Engineer: The target is a transthyretin-like family-containing protein from Strongyloides.

Target sequence: MIGFYKLFISLIILIYETNGKWPPSNLFITAIMGEVKCKYENEKKIVVTLYTMDRRKKKEIVLSSRYAEYGRPFLISGTYRSFTRPDFYLKIYHSCHKYSRIPYIERFDMKIDKYYVNRFQTKPHFLTLDDIELSKLKGQKISYGFYKKQTKF

Starting minibinder sequence: MLSKKERKKIIKKAVKKYREYQKRISEYSENKKKMSPEEKKKLMNEFKEWFKELMKTFTEDDLEYFFYLLN

The two are predicted to dock like this:
């Protein structure tokens, strides 16, 4: 019994060392080219973050994060290794709202359609986000303290 | 067959080129007010073709290292 268990474990280790890909997982890729607009003359700087969720959906896993501005195109892309096709999300932190004495940030999230979440071996489909007016999107209000924690990069 | 050192050097050059695309896509020309819609479309198509070719020539390990360096 014990010898058989050790043989089995040794076989697993050997397969891993010689193959490096057993059991197989896949690398999934998305790339997003976008531009957003804001009708208000507010702070133009925004943060765009591409993320996926832990399979147990308890924690966001940031794949890429960058600064962008209203009226300027941005490019963001990322990968995630998974056995099954992961869900990718794009979130945008912005201040596109009427003036407020107590400043706040809005967070807008969108799920990336599976069509744009590609295994690296397949023909990639690039998501283009145009004609998005941030003032027309319903977002979540967040404090500057929380925003600063979420956007350290 | 390329050495690991030579392979890593190629991947680092690709990261630099990707970052140059990000900058070009997000910036107005310092000599112009804004990219025209035609210039923007041309630049985005240029990036798409470059990235497609990268995905054809890189292995999974290459792409994983590329994105590790990029982030």
């Amino acid at each position: 019994m014990i010898g058989f268990y050790k043989l089995f474990i040794s076989l697993i280790i050997l397969i891993y060392e010689t193959n490096g890909k057993w059991p197989p997982s896949n690398l999934f890729i998305t790339a997003i080219m976008g531009e957003v607009k804001c009708k208000y003359e507010n702070e133009k700087k925004i943060v765009v973050t591409l993320y996926t969720m832990d399979r147990r959906k308890k924690k966001e896993i940031v794949l890429s994060s960058r600064y962008a501005e209203y009226g300027r195109p941005f490019l963001i892309s990322g990968t995630y290794r998974s056995f099954t096709r992961p869900d990718f999300y794009l979130k945008i932190y912005h201040s596109c709202h009427k003036y407020s004495r107590i400043p706040y940030i809005e967070r807008f999230d969108m799920k990336i359609d599976k069509y744009y979440v590609n295994r690296f071996q397949t023909k990639p489909h690039f998501l283009t986000l145009d004609d998005i007016e941030l003032s027309k999107l319903k977002g979540q209000k967040i404090s500057y303290g929380f925003y600063k924690k979420q956007t350290k990069f | 067959m390329l050495s690991k050192k030579e392979r890593k050097k190629i991947i680092k050059k690709a990261v630099k080129k990707y970052r140059e695309y990000q900058k070009r896509i997000s910036e107005y020309s310092e000599n112009k007010k804004k990219m025209s819609p035609e210039e923007k479309k041309k630049l985005m198509n240029e990036f798409k073709e470059w990235f497609k070719e990268l995905m054809k020539t890189f292995t999974e390990d290459d792409l994983e290292y590329f994105f590790y360096l990029l982030n």

Analyst: All structures and outcomes here are computed predictions, untested by experiment.

Engineer: Is binding predicted to be tighter or looser after the binder swap M55E?

Analyst: Tighter. In helix 2, methionine lies against target I29, F120 and P124. Glutamate keeps F120 and touches target Q121, hydrogen bonding to its backbone, while the backbones of binder E55 and F58 also bond to Q121. Engaging this loop residue probably helps. This mutant becomes the baseline.

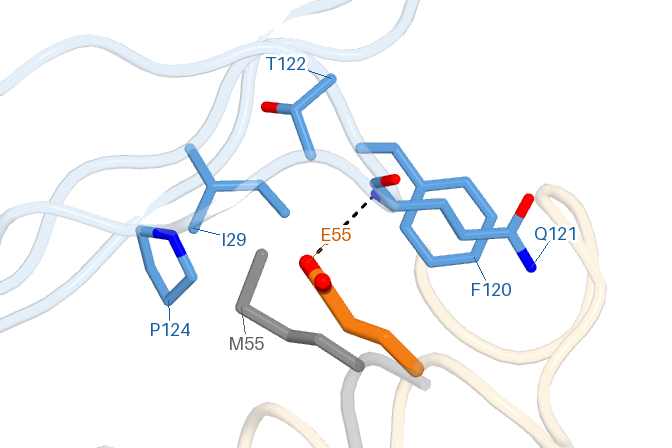
M55E, with the old side chain gray, the new one orange, and target residues including F120 and Q121 blue. Here and below, any dashes link polar atoms that lie close in one sampled model; a bond that most other predictions lack is treated as absent in the text.

Engineer: Rate Y28F: helps, hurts, or neutral?

Analyst: Neutral, by prediction. This loop tyrosine hydrogen bonds to the backbone of target G71 and R72 and leans on R72 and P73. Phenylalanine lacks the hydroxyl and makes no lasting contact, so those interactions seem dispensable. The baseline stays.

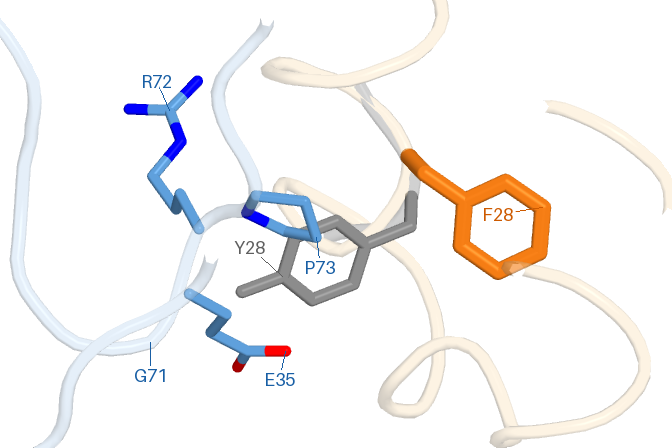
Y28F beside target G71, R72 and P73.

Engineer: What is the expected affinity change for E55Q?

Analyst: A predicted decrease. Glutamine still touches target F120 but bonds to the backbone of T122 instead of Q121, and binder F58 loses its bond to Q121 too. Letting go of Q121 may be the cost. E55 stays.

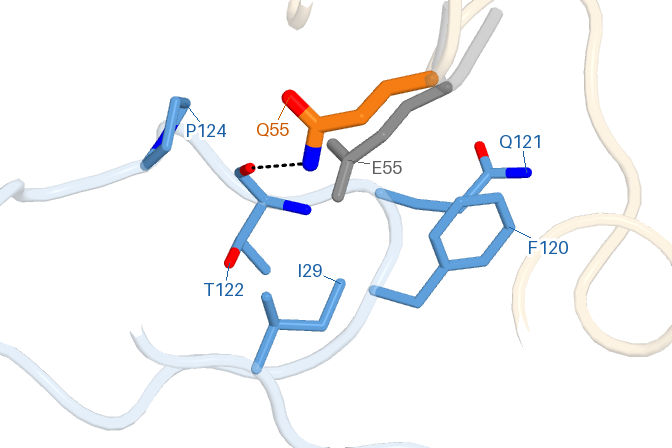
E55Q beside target F120, Q121 and T122.

Engineer: Are Q22E, I25V and E64L together expected to enhance or reduce affinity?

Analyst: They are expected to enhance it. In helix 1, E22 turns a hydrogen bond with target R66 into a salt bridge, giving up a bond to the L75 backbone. The smaller V25 still reaches target M33, P73, F74 and L75. In helix 3, L64 stays against target L27 but loses the salt bridge to R81. No swap can be credited alone, and all three enter the baseline.

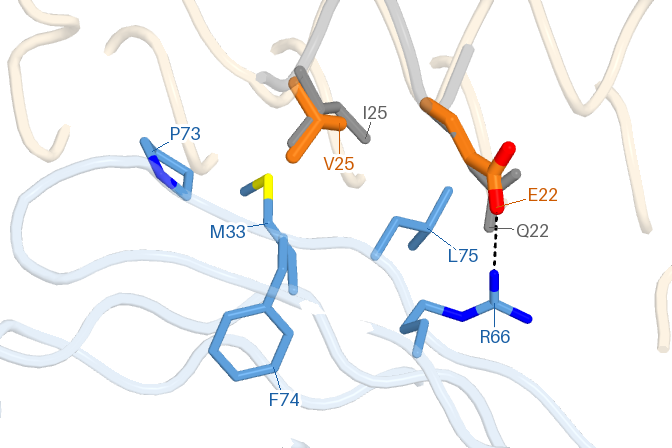
I25V and Q22E beside target M33, R66, P73 and L75.

Engineer: Tighter or looser with I11V, E22Q, L63M and L64E?

Analyst: Neither, really, in the prediction. Binder position 11 stays off the interface, and M63 keeps leucine's partners, target L27, I29 and F120. Q22 gives up the salt bridge to target R66 while E64 restores the one to target R81, so the effects may offset each other. The baseline stands.

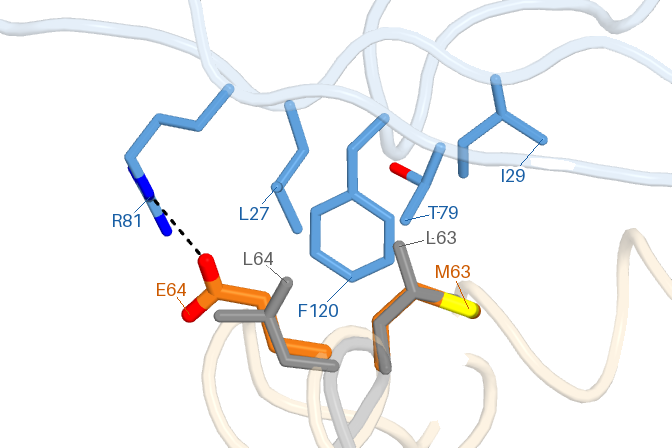
L63M and L64E beside target L27, I29, R81 and F120.

Engineer: Does combining E22W, V25F, F47I and N71Y help, hurt, or do neither?

Analyst: It hurts predicted binding badly, and the binder shifts. W22 and F25 touch only target P73, losing the R66 salt bridge and the hold on M33, F74 and L75. I47 leaves target L75 and F126 for M33, and Y71 loses the binder terminus's hydrogen bonds to target L63 and S64. Large rings may crowd helix 1, though the causes cannot be separated. None is kept.

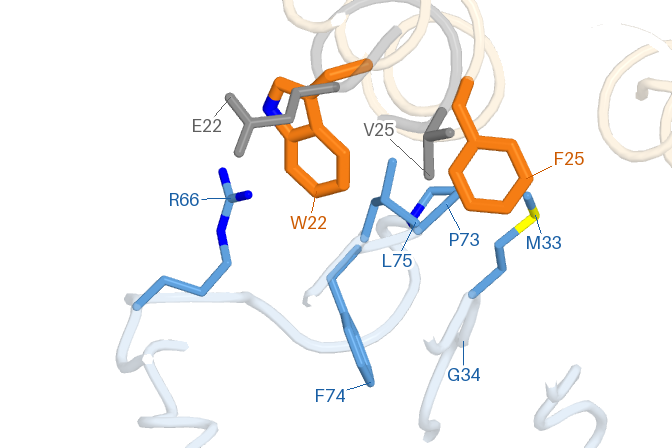
V25F and E22W beside target M33, R66, P73 and L75.

Engineer: What affinity change is expected from E22M, K40Q and K48V?

Analyst: A computed decrease. M22 touches target R66 but cannot pair with its charge. In helix 2, Q40 trades a salt bridge to target E35 and contact with M33 for T128, while V48 keeps target F126 but loses P124. The missing charge pairs are a plausible cause. The baseline stays.

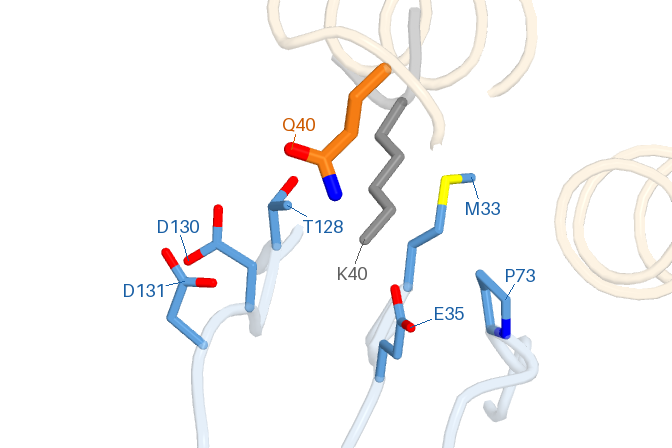
K40Q beside target M33, E35 and T128.

Engineer: Is Y28R expected to be affinity-enhancing or affinity-reducing?

Analyst: Expected to be neither. In this baseline the tyrosine has no stable partner. Arginine puts a positive charge near target R72 without evident penalty, perhaps because water screens the repulsion. The swap is set aside.

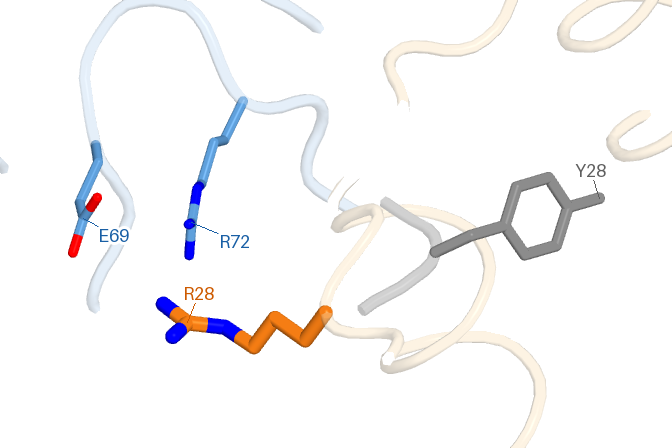
Y28R near target E69 and R72, with the old binder overlaid on the new pose.

Engineer: Tighter or looser after V25A, S26T, M44L and L63F?

Analyst: Much looser, as modelled. A25 retains only target P73, and L44 keeps target M33 but loses I32 and F126. T26 makes backbone bonds to target R72 and P73, and F63 keeps leucine's partners, but binder E55 loses its bond to the target Q121 backbone. Thinner hydrophobic coverage may explain the drop. The mutant is discarded.

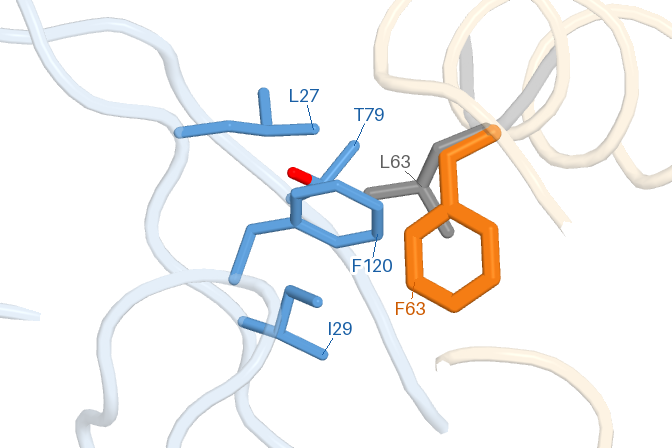
L63F beside target L27, I29 and F120.

Engineer: Rate Y28R, K32G, K48E and L63M together: helps, hurts, or neutral?

Analyst: Helps, by prediction. E48 gives up target P124 but stays against F126 and hydrogen bonds to its backbone. M63 keeps target L27, I29 and F120, while binder F67 gains target I29 and the binder L70 backbone bonds to target R66. R28 again sits near target R72, and binder loop position 32 has no regular partner before or after. Y28R was neutral alone, so I suspect the new backbone bonds or snugger helix 3 packing, but neither is isolated. All four swaps join the baseline.

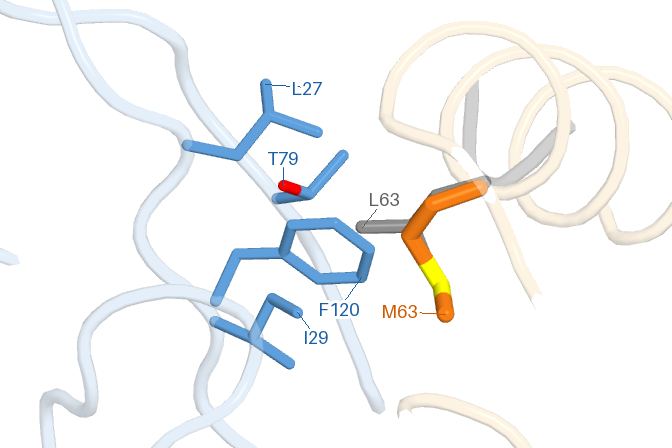
L63M beside target L27, I29 and F120.

Engineer: What is the expected affinity change for F47W, F51Y and F67L?

Analyst: A predicted decrease. In helix 2, W47 adds target A31, I32 and M33, and Y51 adds a hydrogen bond to target S77. However, binder Y18 loses target S77, binder V25 loses target M33, and the smaller L67 misses target I29. The enlarged rings may be displacing useful neighbours. The baseline keeps its phenylalanines.

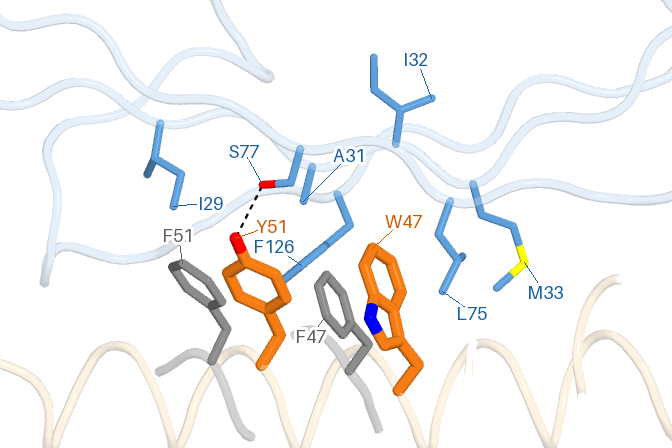
F47W and F51Y beside target M33, L75, S77 and F126.

Engineer: Should E22L, K34P and E48R enhance or reduce affinity?

Analyst: They are expected to reduce it. L22 loses the salt bridge to target R66, and P34, in the binder's loop, loses one to target E35. R48 touches target P124 and F126 but drops the bond to the F126 backbone. These polar losses probably add up. None carries forward.

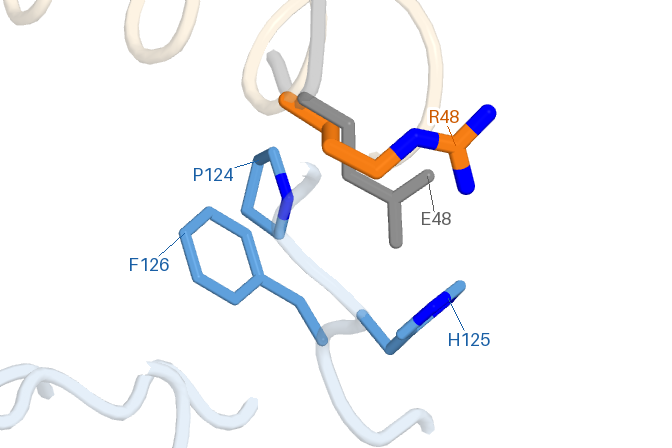
E48R beside target P124, H125 and F126.

Engineer: Tighter or looser after L64Q?

Analyst: Neither, as predicted. Glutamine rests on target L27 as leucine does and adds a hydrogen bond to R81, which may be worth little more than bonding to water. L64 stays.

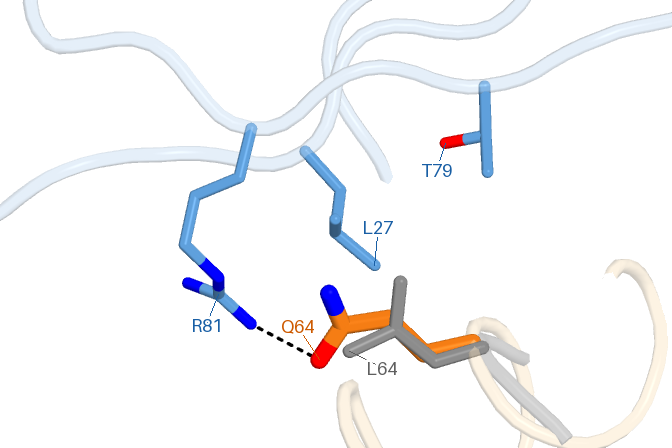
L64Q beside target L27, T79 and R81.

Engineer: Do R28W, F51N and K52R help, hurt, or make no difference?

Analyst: They hurt severely in the prediction. Beforehand, F51 covers target I29 and F126, K52 touches target P124, and R28 lies near target R72. The mutant cannot be placed reliably, so its contacts explain nothing. Replacing a central hydrophobic ring with a small polar group is my main suspect. The baseline stands.

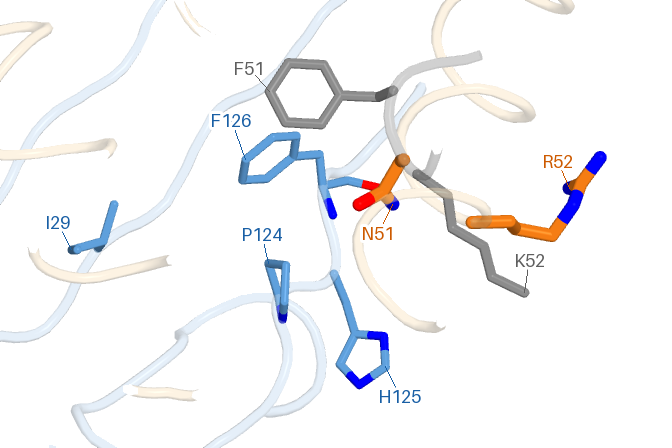
F51N and K52R with target I29, P124 and F126.

Engineer: What affinity change is expected for E27D?

Analyst: None to speak of is predicted. Either acid at this loop position only grazes target R72, so shortening it presumably disturbs little. E27 stays.

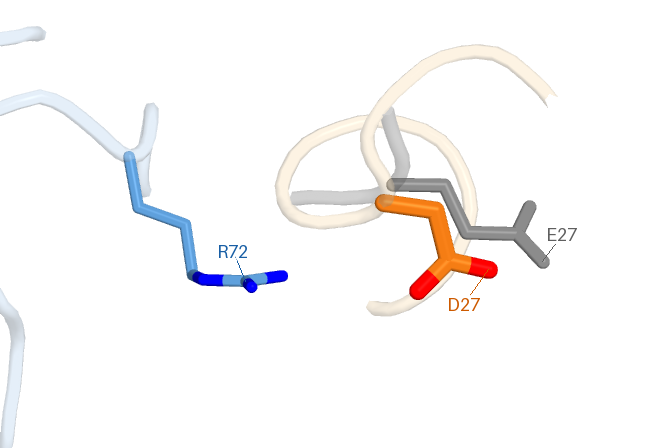
E27D beside target R72.

Engineer: Is E55Y expected to enhance or reduce affinity?

Analyst: It is expected to do neither. Tyrosine stays against target F120 and Q121, although binder positions 55 and 58 lose their hydrogen bonds to Q121. Ring packing may compensate: glutamate and tyrosine both touch Q121, whereas methionine and glutamine do not. The baseline keeps E55.

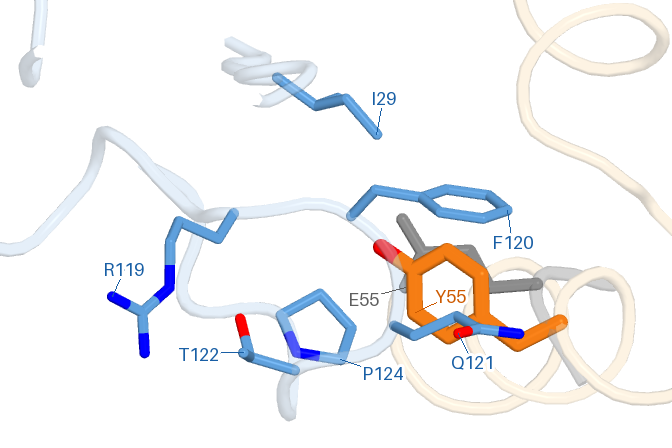
E55Y beside target F120, Q121 and P124.

Engineer: Tighter or looser after F47G, F51Y and N71G?

Analyst: Far looser, by prediction. G47 loses target L75 and only brushes F126, while Y51 loses target I29. Binder G71 bonds to target S64 through its backbone but loses asparagine's bond to target L63. Removing side chains probably leaves gaps, and glycine may also destabilize helix 2. The mutant is dropped.

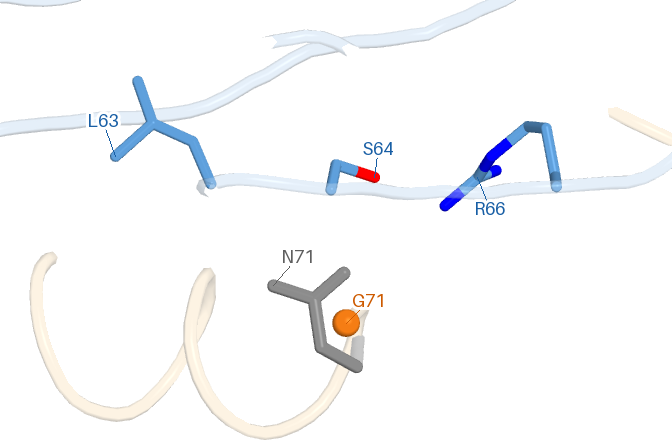
N71G beside target L63, S64 and R66.

Engineer: Which design is best overall?

Analyst: The baseline carrying Q22E, I25V, Y28R, K32G, K48E, M55E, L63M and E64L. It is predicted to bind far better than the start, with a confidently modelled interface.

Its sequence: MLSKKERKKIIKKAVKKYREYEKRVSERSENGKKMSPEEKKKLMNEFEEWFKELEKTFTEDDMLYFFYLLN

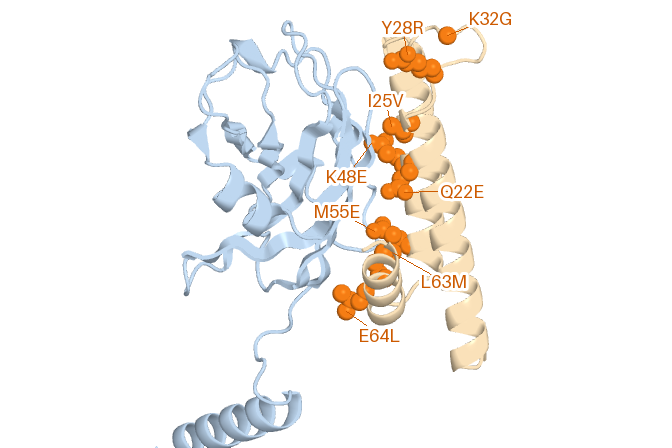
The final complex, with the target pale blue, the binder pale orange and the changed side chains as orange spheres.

Engineer: What does this target want from a binder?

Analyst: The predictions favor a closely fitted hydrophobic centre. Binder V25, M44, F47 and F51 cover target I29, M33, L75 and F126, while binder M63 and F67 extend that cover over target L27, F120 and the strand from S77 to T79.

Around it, they favor complementary charges: binder E22 with target R66, binder K34 and K40 with target E35, and binder E60 with target R81. Hydrogen bonds join binder Y18, E48 and N71 to target S77, F126 and S64, respectively. Binder position 55 does best touching target Q121, with glutamate or tyrosine. Binder positions 27, 28 and 64 tolerate the single swaps tried.

The predictions disfavor glutamine or methionine at binder 55. They also weigh against much larger or smaller side chains at 25, replacing F47 or F51, and stripping several salt bridges at once, though those lessons come from combined swaps and are less certain for any one position.